Interviewer: The target is a C_GCAxxG_C_C family protein from Methanoregulaceae: MAKADEAVTSFKRGFSCSQAVLSCYSEELGLDRDVANRVACGFGGGIARMGNICGAVAGAIMVIGMKRGTTRPDDTAARERTYALVQQFIRDYTTKNGSIACPDLLGHDMADPVQFKEALEKKVAARICPGLVEDAVTVLERILNE

The starting design is a 77-residue minibinder: GITQEILDFVEETKTLSSAEAAAKGREMLKKVERAFFADKDDEDNLNAFIAFQSYYAYLRRKAERDARRAAGLPPPQ

Here is the predicted structure of the unmutated complex.
């Protein structure tokens, strides 16, 4: 099963966008799946449901960190390479989806009762969020396999 | 189904204090979660599961903001 399909399946099982994106890389990273899910948990819902950075984007940044990040504060070259990959991810994701923020990606302010009712009736979250998870993994696969 | 229950809940909250809306919102979230985990293939359950978490977070923040204002405290950061 392609990683993007695994991530969407995980998301549809009730994991957050961030958990779904990170955990589908667990085997490849040698990362315990429960640890991945714990680390990613707080990023769901645009950082703890605050409607900030999309959880799928946060999960992708964590994957990049696991593959390329540094454990040493004085390893400037490794940090700059990691930042360059994150910036590339964000550019490619934004080109495809228009934003990295949850309210923009959904096209509705879920805190506004009128907009929330409209989004609920039109099934906006169910229609859009699985694709956001899929897109994050698709962009990751492209940039990490270059 | 769960979508109509949420719509009815949102209408009900128009007549509730923010504290009451948050408390009832917590109970609605439990119902939304139970519905979703009972049938994950239902698109309405999935949509409600994702969407209502954001709305519930708003209800909680509003209740906290109102409680701090009533106590003479500055709004939360």
């Amino acid at each position: 099963m392609a990683k993007a399909d695994e991530a969407v399946t995980s998301f549809k099982r009730g994991f957050s966008c961030s958990q779904a994106v990170l955990s589908c890389y667990s085997e490849e990273l040698g990362l315990d799946r429960d640890v991945a899910n714990r680390v990613a948990c707080g990023f769901g819902g645009g950082i703890a449901r605050m409607g900030n950075i999309c959880g799928a984007v946060a999960g992708a940044i964590m994957v990049i960190g696991m593959k390329r990040g540094t454990t040493r504060p004085d390893d400037t070259a490794a940090r700059e390479r990691t930042y360059a990959l994150v910036q590339q991810f964000i550019r490619d994701y934004t080109t495809k989806n228009g934003s990295i923020a949850c309210p923009d990606l959904l096209g509705h302010d879920m805190a506004d009762p009128v907009q929330f009712k409209e989004a609920l009736e039109k099934k906006v979250a169910a229609r859009i969020c699985p694709g956001l998870v899929e897109d994050a993994v698709t962009v990751l696969e492209r940039i990490l396999n270059e | 189904g769960i979508t109509q229950e949420i719509l009815d809940f949102v209408e009900e909250t128009k007549t509730l204090s923010s504290a009451e809306a948050a408390a009832k919102g917590r109970e609605m979230l439990k119902k939304v979660e139970r519905a979703f985990f009972a049938d994950k293939d239902d698109e309405d359950n999935l949509n409600a599961f994702i969407a209502f978490q954001s709305y519930y977070a708003y209800l909680r923040r509003k209740a906290e903001r109102d409680a701090r204002r009533a106590a003479g405290l500055p709004p939360p950061q």

Where do they meet?

Designer: Binder helix 1 lies against target Phe116, Lys117 and Leu120, while helix 2 reaches target Arg13 and Gly14. Helix 3 supplies most of the interface, stretching from target Lys123 and Ala126 to Arg49 and Met110. All structures and binding outcomes here are predictions, with no experimental measurements behind them.

Interviewer: With that design as the baseline, what do the binder mutations Phe36Leu/Phe49Met do?

Designer: Predicted affinity decreases sharply. Both rings, on helices 2 and 3, rest against target Gly14, and binder Phe36 also covers target Arg13. Their replacements only graze the target. Glycine leaves its backbone exposed, which may favor a flat aromatic partner.

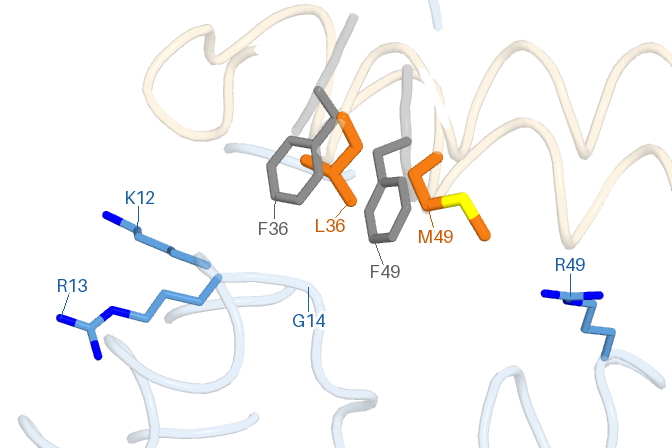
Phe36Leu/Phe49Met near target Arg13, Gly14 and Arg49, with old side chains gray, new ones orange and target residues blue. Here and below, any dashes link polar atoms that lie close in one sampled model; the text goes by what most predictions agree on, which may be fewer bonds.

Interviewer: What about Lys40His/Phe52Gln?

Designer: The ranking is essentially unchanged. Histidine in the binder's loop leans on target Arg13 as lysine does, and position 52 hardly reaches target Phe116 either way. New contacts elsewhere on helix 3 bring no clear benefit.

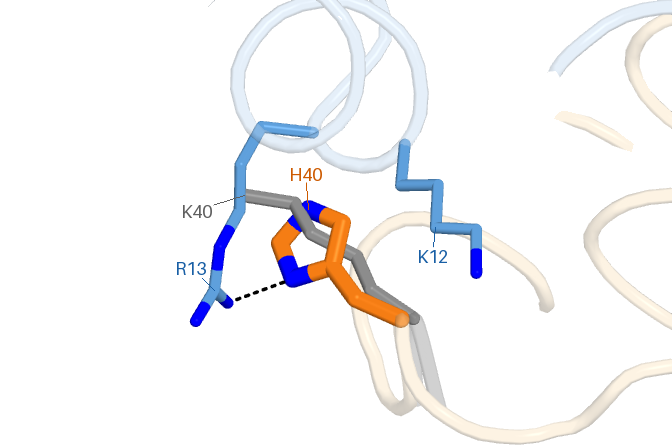
Lys40His beside target Lys12 and Arg13.

Interviewer: And Lys40Gly/Ile50Val?

Designer: This mutant ranks about level with the baseline. Glycine gives up target Arg13, while valine on helix 3 keeps target Phe11 and Ala125 but loses Cys129. Those two lost contacts appear dispensable.

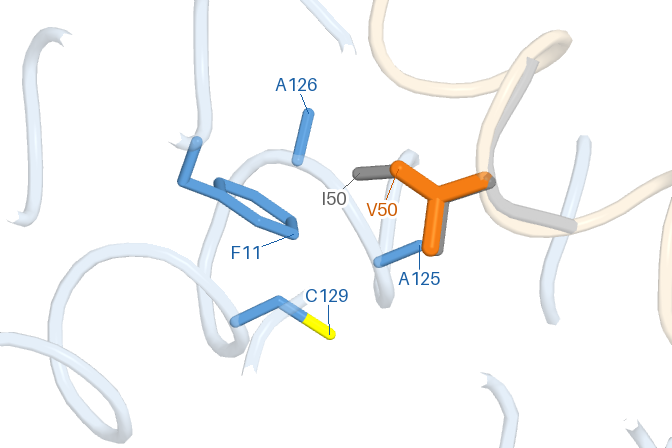
Ile50Val with target Phe11, Ala125 and Cys129.

Interviewer: How does Ala51Tyr/Tyr58Met fare?

Designer: It ranks far lower, and cannot be placed reliably on the target. In the baseline, binder Tyr58 meets target Ala111, and binder Ala51 faces target Met110, Phe116, Leu120 and Ala125. Tyrosine may overcrowd that space, though the lost ring at 58 could also matter.

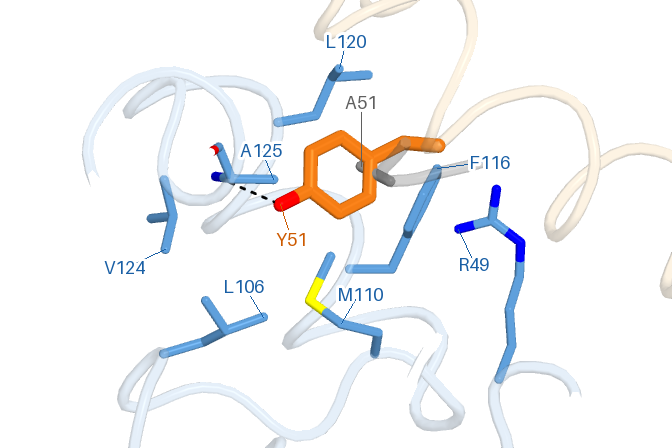
Ala51Tyr among target Met110, Phe116, Leu120 and Ala125.

Interviewer: What happens with Thr3Arg/Gln53Lys?

Designer: Predicted affinity holds roughly steady. Arginine on helix 1 retains threonine's contact with target Leu120. Lysine still touches target Arg49, but trades a hydrogen bond for neighboring positive charges. The contacts don't explain why that is tolerated.

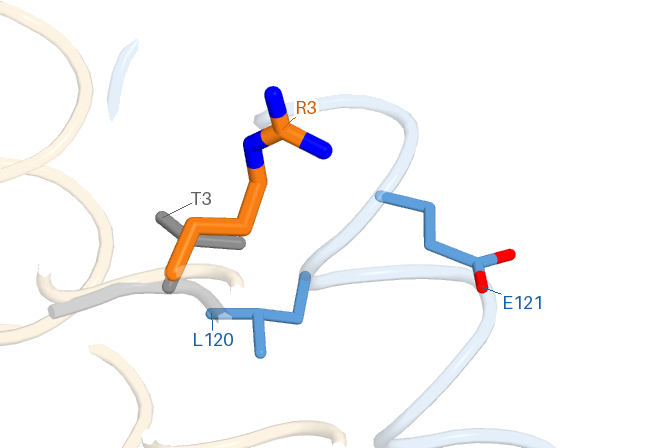
Thr3Arg near target Leu120 and Glu121.

Interviewer: And Asp44Glu/Asn47Leu, on helix 3?

Designer: It is predicted to bind far worse, with no dependable bound arrangement. In the baseline, binder Asp44 forms a salt bridge with target Lys123, and binder Asn47 hydrogen-bonds to the target backbone at Leu120, Ala125 and Ala126. Glutamate keeps the charge, but leucine's side chain cannot make those bonds, so it is the likelier cause.

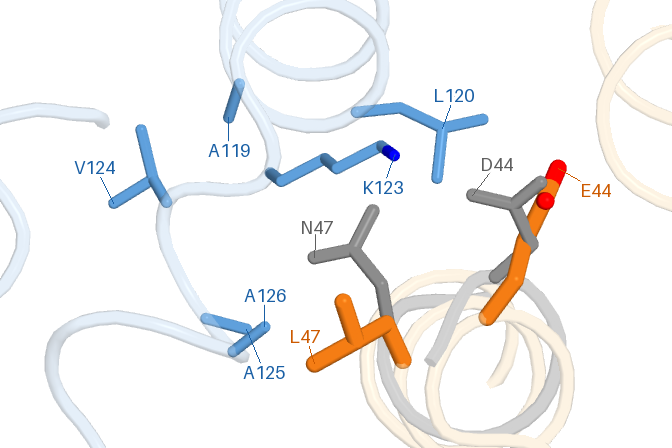
Asp44Glu/Asn47Leu with target Leu120, Lys123, Ala125 and Ala126.

Interviewer: What does Phe49Tyr/Tyr55Trp do?

Designer: It leaves the ranking about the same. The new hydroxyl at 49 hydrogen-bonds to the backbone of target Gly14, and tryptophan sits against target Pro113 and Phe116 like the tyrosine it replaces. Both mutations could be neutral, or they could cancel.

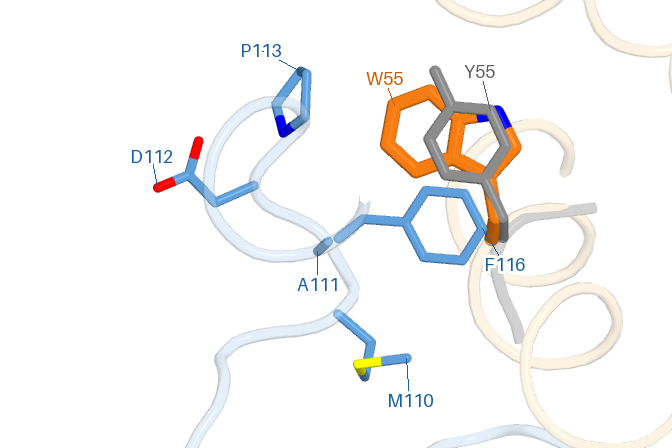
Tyr55Trp beside target Pro113 and Phe116.

Interviewer: How about Val10Ile/Ile50Val?

Designer: Again, predicted affinity hardly moves. Isoleucine on helix 1 keeps target Phe116 but loses Lys117, and valine at 50 again falls short of target Cys129. Both positions seem to accept modest changes in hydrophobic size.

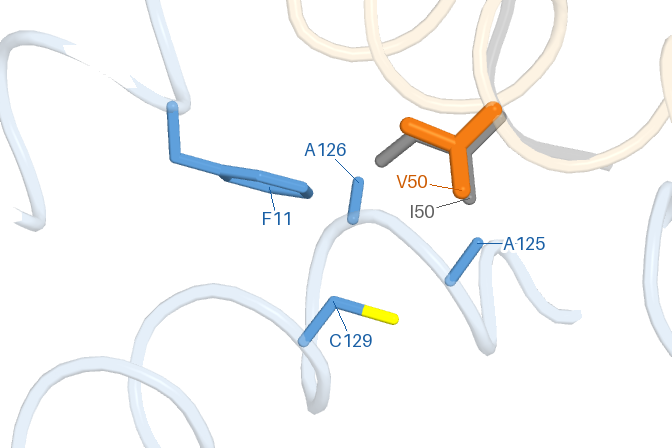
Ile50Val near target Phe11, Ala125, Ala126 and Cys129.

Interviewer: And Leu7Val/Phe36Asn?

Designer: Predicted affinity decreases greatly. Leucine on helix 1 lies across target Lys117, Leu120 and Glu121, which the shorter valine only brushes. Asparagine loses the ring's packing against target Arg13 and Gly14. Either loosened patch could be responsible.

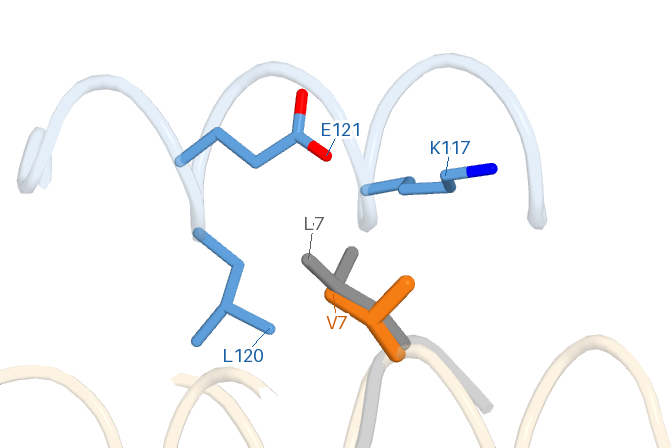
Leu7Val with target Lys117, Leu120 and Glu121.

Interviewer: What comes of Phe49Leu/Ala51Arg?

Designer: The mutant ranks far lower, and its placement is uncertain. It removes the ring over target Gly14 and puts a long, charged side chain where alanine faces hydrophobic target residues. Crowding at 51 is again plausible, but not isolated.

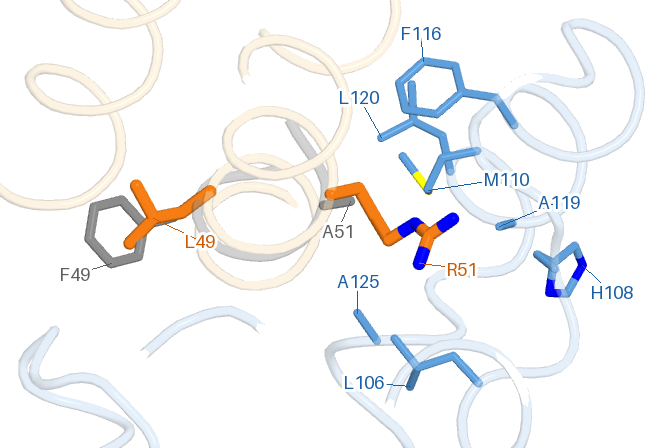
Phe49Leu/Ala51Arg with target Met110, Phe116, Leu120 and Ala125.

Interviewer: What about Ile50Gly/Tyr55Met?

Designer: It is predicted to bind worse. Methionine preserves the contacts with target Pro113 and Phe116, but glycine loses target Phe11 and Cys129 and scarcely reaches Ala125. Since valine is tolerated at 50, removing the side chain probably leaves a gap, and glycine may also destabilize the helix.

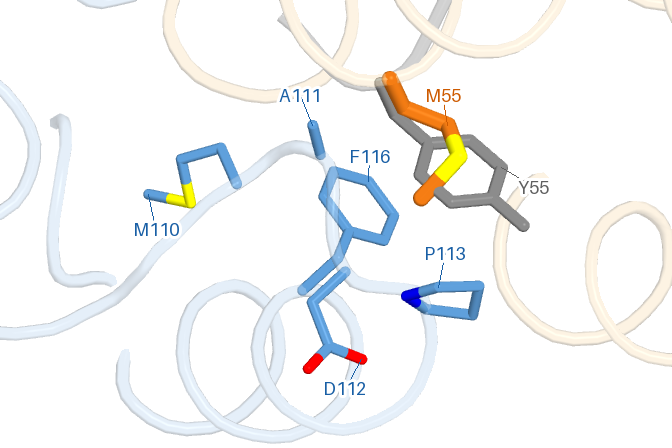
Tyr55Met beside target Pro113 and Phe116.

Interviewer: And Phe49Tyr/Ala51Ser?

Designer: Predicted affinity increases, and this becomes the baseline. Tyrosine keeps the ring against target Gly14 and adds the backbone hydrogen bond. Serine, like alanine, only skims target Met110, Phe116, Leu120 and Ala125. The bond may help, but it also appears alongside Tyr55Trp without a gain, so the credit belongs to the pair.

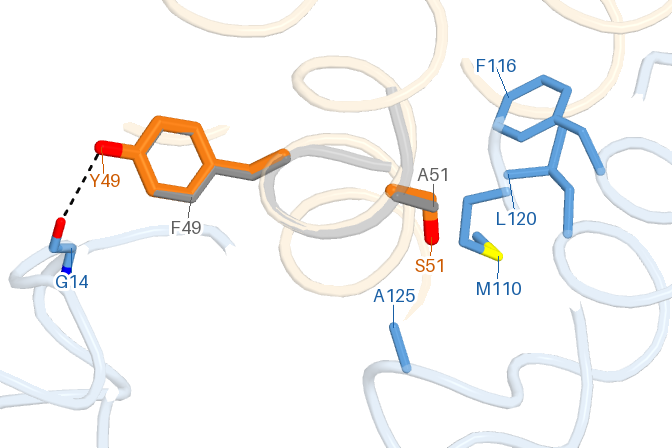
Phe49Tyr/Ala51Ser with target Gly14, Met110 and Phe116.

Interviewer: From there, what does Ser51Ala/Tyr55Thr do?

Designer: It ranks lower. Alanine settles against target Met110. Threonine keeps target Phe116 and hydrogen-bonds to the Met110 backbone, but loses the ring's contact with target Pro113. The bond may not repay that lost packing, though removing the serine could contribute.

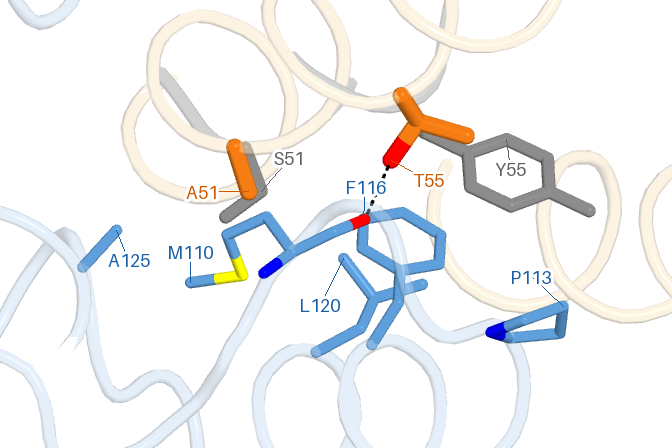
Ser51Ala/Tyr55Thr near target Met110, Pro113 and Phe116.

Interviewer: How does Leu7Ala/Asn47Tyr compare?

Designer: It is predicted to bind far worse, and no trustworthy pose emerges. Alanine is probably too short to cover target Lys117, Leu120 and Glu121 as leucine does, and tyrosine is unlikely to reproduce asparagine's compact hydrogen bonding to the target backbone.

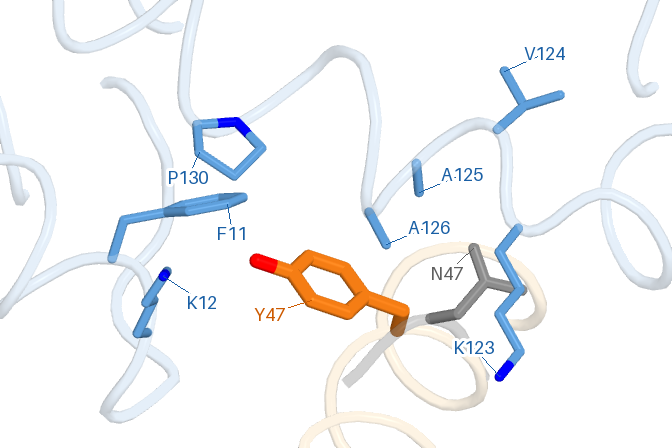
Asn47Tyr with target Lys123, Ala125 and Ala126.

Interviewer: And Phe36Lys/Asp44Phe?

Designer: Predicted affinity decreases. Lysine exchanges the ring's packing on target Arg13 and Gly14 for a hydrogen bond to the backbone of target Lys12. Phenylalanine at 44 touches target Lys123 but cannot form aspartate's salt bridge. Either exchange may be costly.

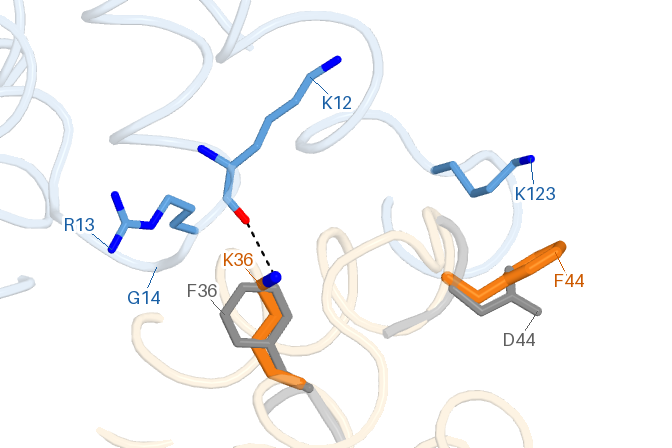
Phe36Lys/Asp44Phe with target Lys12, Arg13, Gly14 and Lys123.

Interviewer: What about Tyr55Phe/Ala57Gln?

Designer: This mutant ranks higher and becomes the baseline. Phenylalanine keeps target Pro113 and Phe116, glutamine contacts target Arg49 as alanine does, and binder Tyr58 now also reaches target Pro113. Shedding the hydroxyl may suit that nonpolar patch, and glutamine offers arginine more surface, but their contributions cannot be separated.

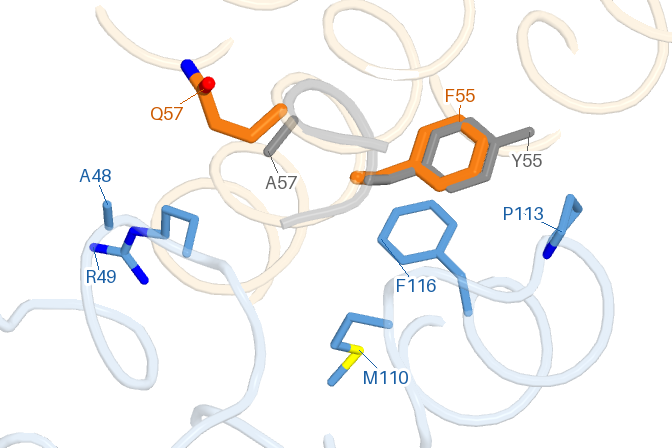
Tyr55Phe/Ala57Gln near target Arg49, Pro113 and Phe116.

Interviewer: And Val10Ala/Ser51Ala?

Designer: It is predicted to bind worse. Alanine at 10 keeps target Lys117 but loses Phe116. At 51, where serine now rests against target Phe116, alanine retains that contact and adds Met110. Thinner packing from helix 1 is a plausible cause, as is losing the serine.

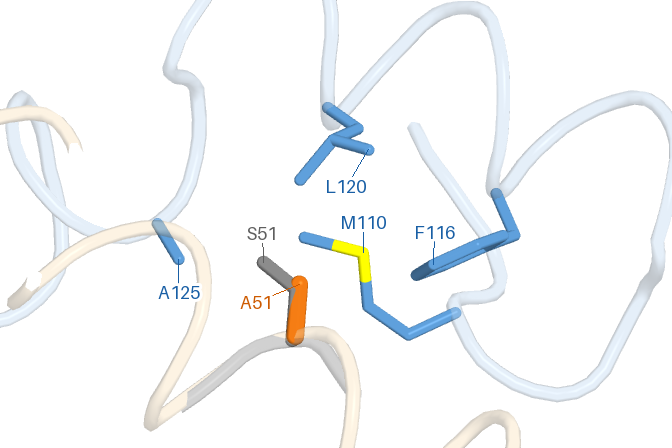
Ser51Ala among target Met110, Phe116, Leu120 and Ala125.

Interviewer: Which design is best overall?

Designer: The one carrying Phe49Tyr/Ala51Ser/Tyr55Phe/Ala57Gln, all on helix 3. It ranks far higher than the start and has a confidently predicted interface. Its sequence is: GITQEILDFVEETKTLSSAEAAAKGREMLKKVERAFFADKDDEDNLNAYISFQSFYQYLRRKAERDARRAAGLPPPQ

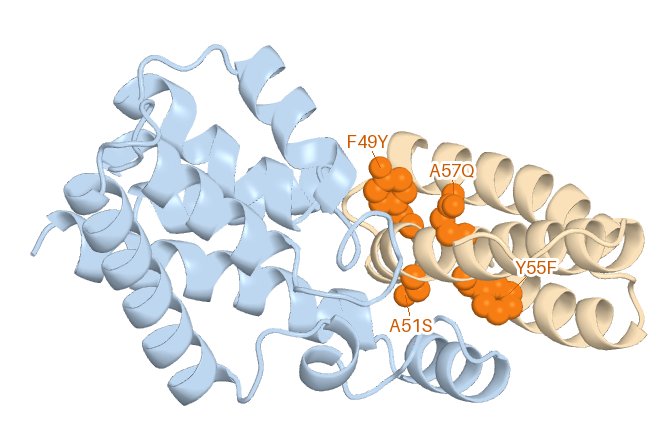
The final complex, with the target pale blue, the binder pale orange and side chains that differ from the start as orange spheres.

Interviewer: So what does this target want from a binder?

Designer: The mutations come in pairs, so single-position preferences are inferences. The predictions favor aromatic rings at binder positions 36 and 49 over target Gly14, with tyrosine at 49 bonding to its backbone. They favor binder Asn47 against the target backbone at Leu120, Ala125 and Ala126, with acidic residues at 43 and 44 beside target Lys123.

Around target Phe116 and Leu120, they favor hydrophobic cover from binder Leu7 and valine or isoleucine at 10. Position 50 suits isoleucine or valine against target Phe11. The best design adds a small serine at 51, phenylalanine at 55 over target Pro113 and Phe116, and glutamine at 57 beside target Arg49.

Binder positions 3, 40, 52 and 53 look more forgiving. The predictions argue against bulk at 51, replacing Asn47, removing the rings at 36 or 49, and cutting back the side chains at 7, 10, 50 or 55 until they lose most of their reach.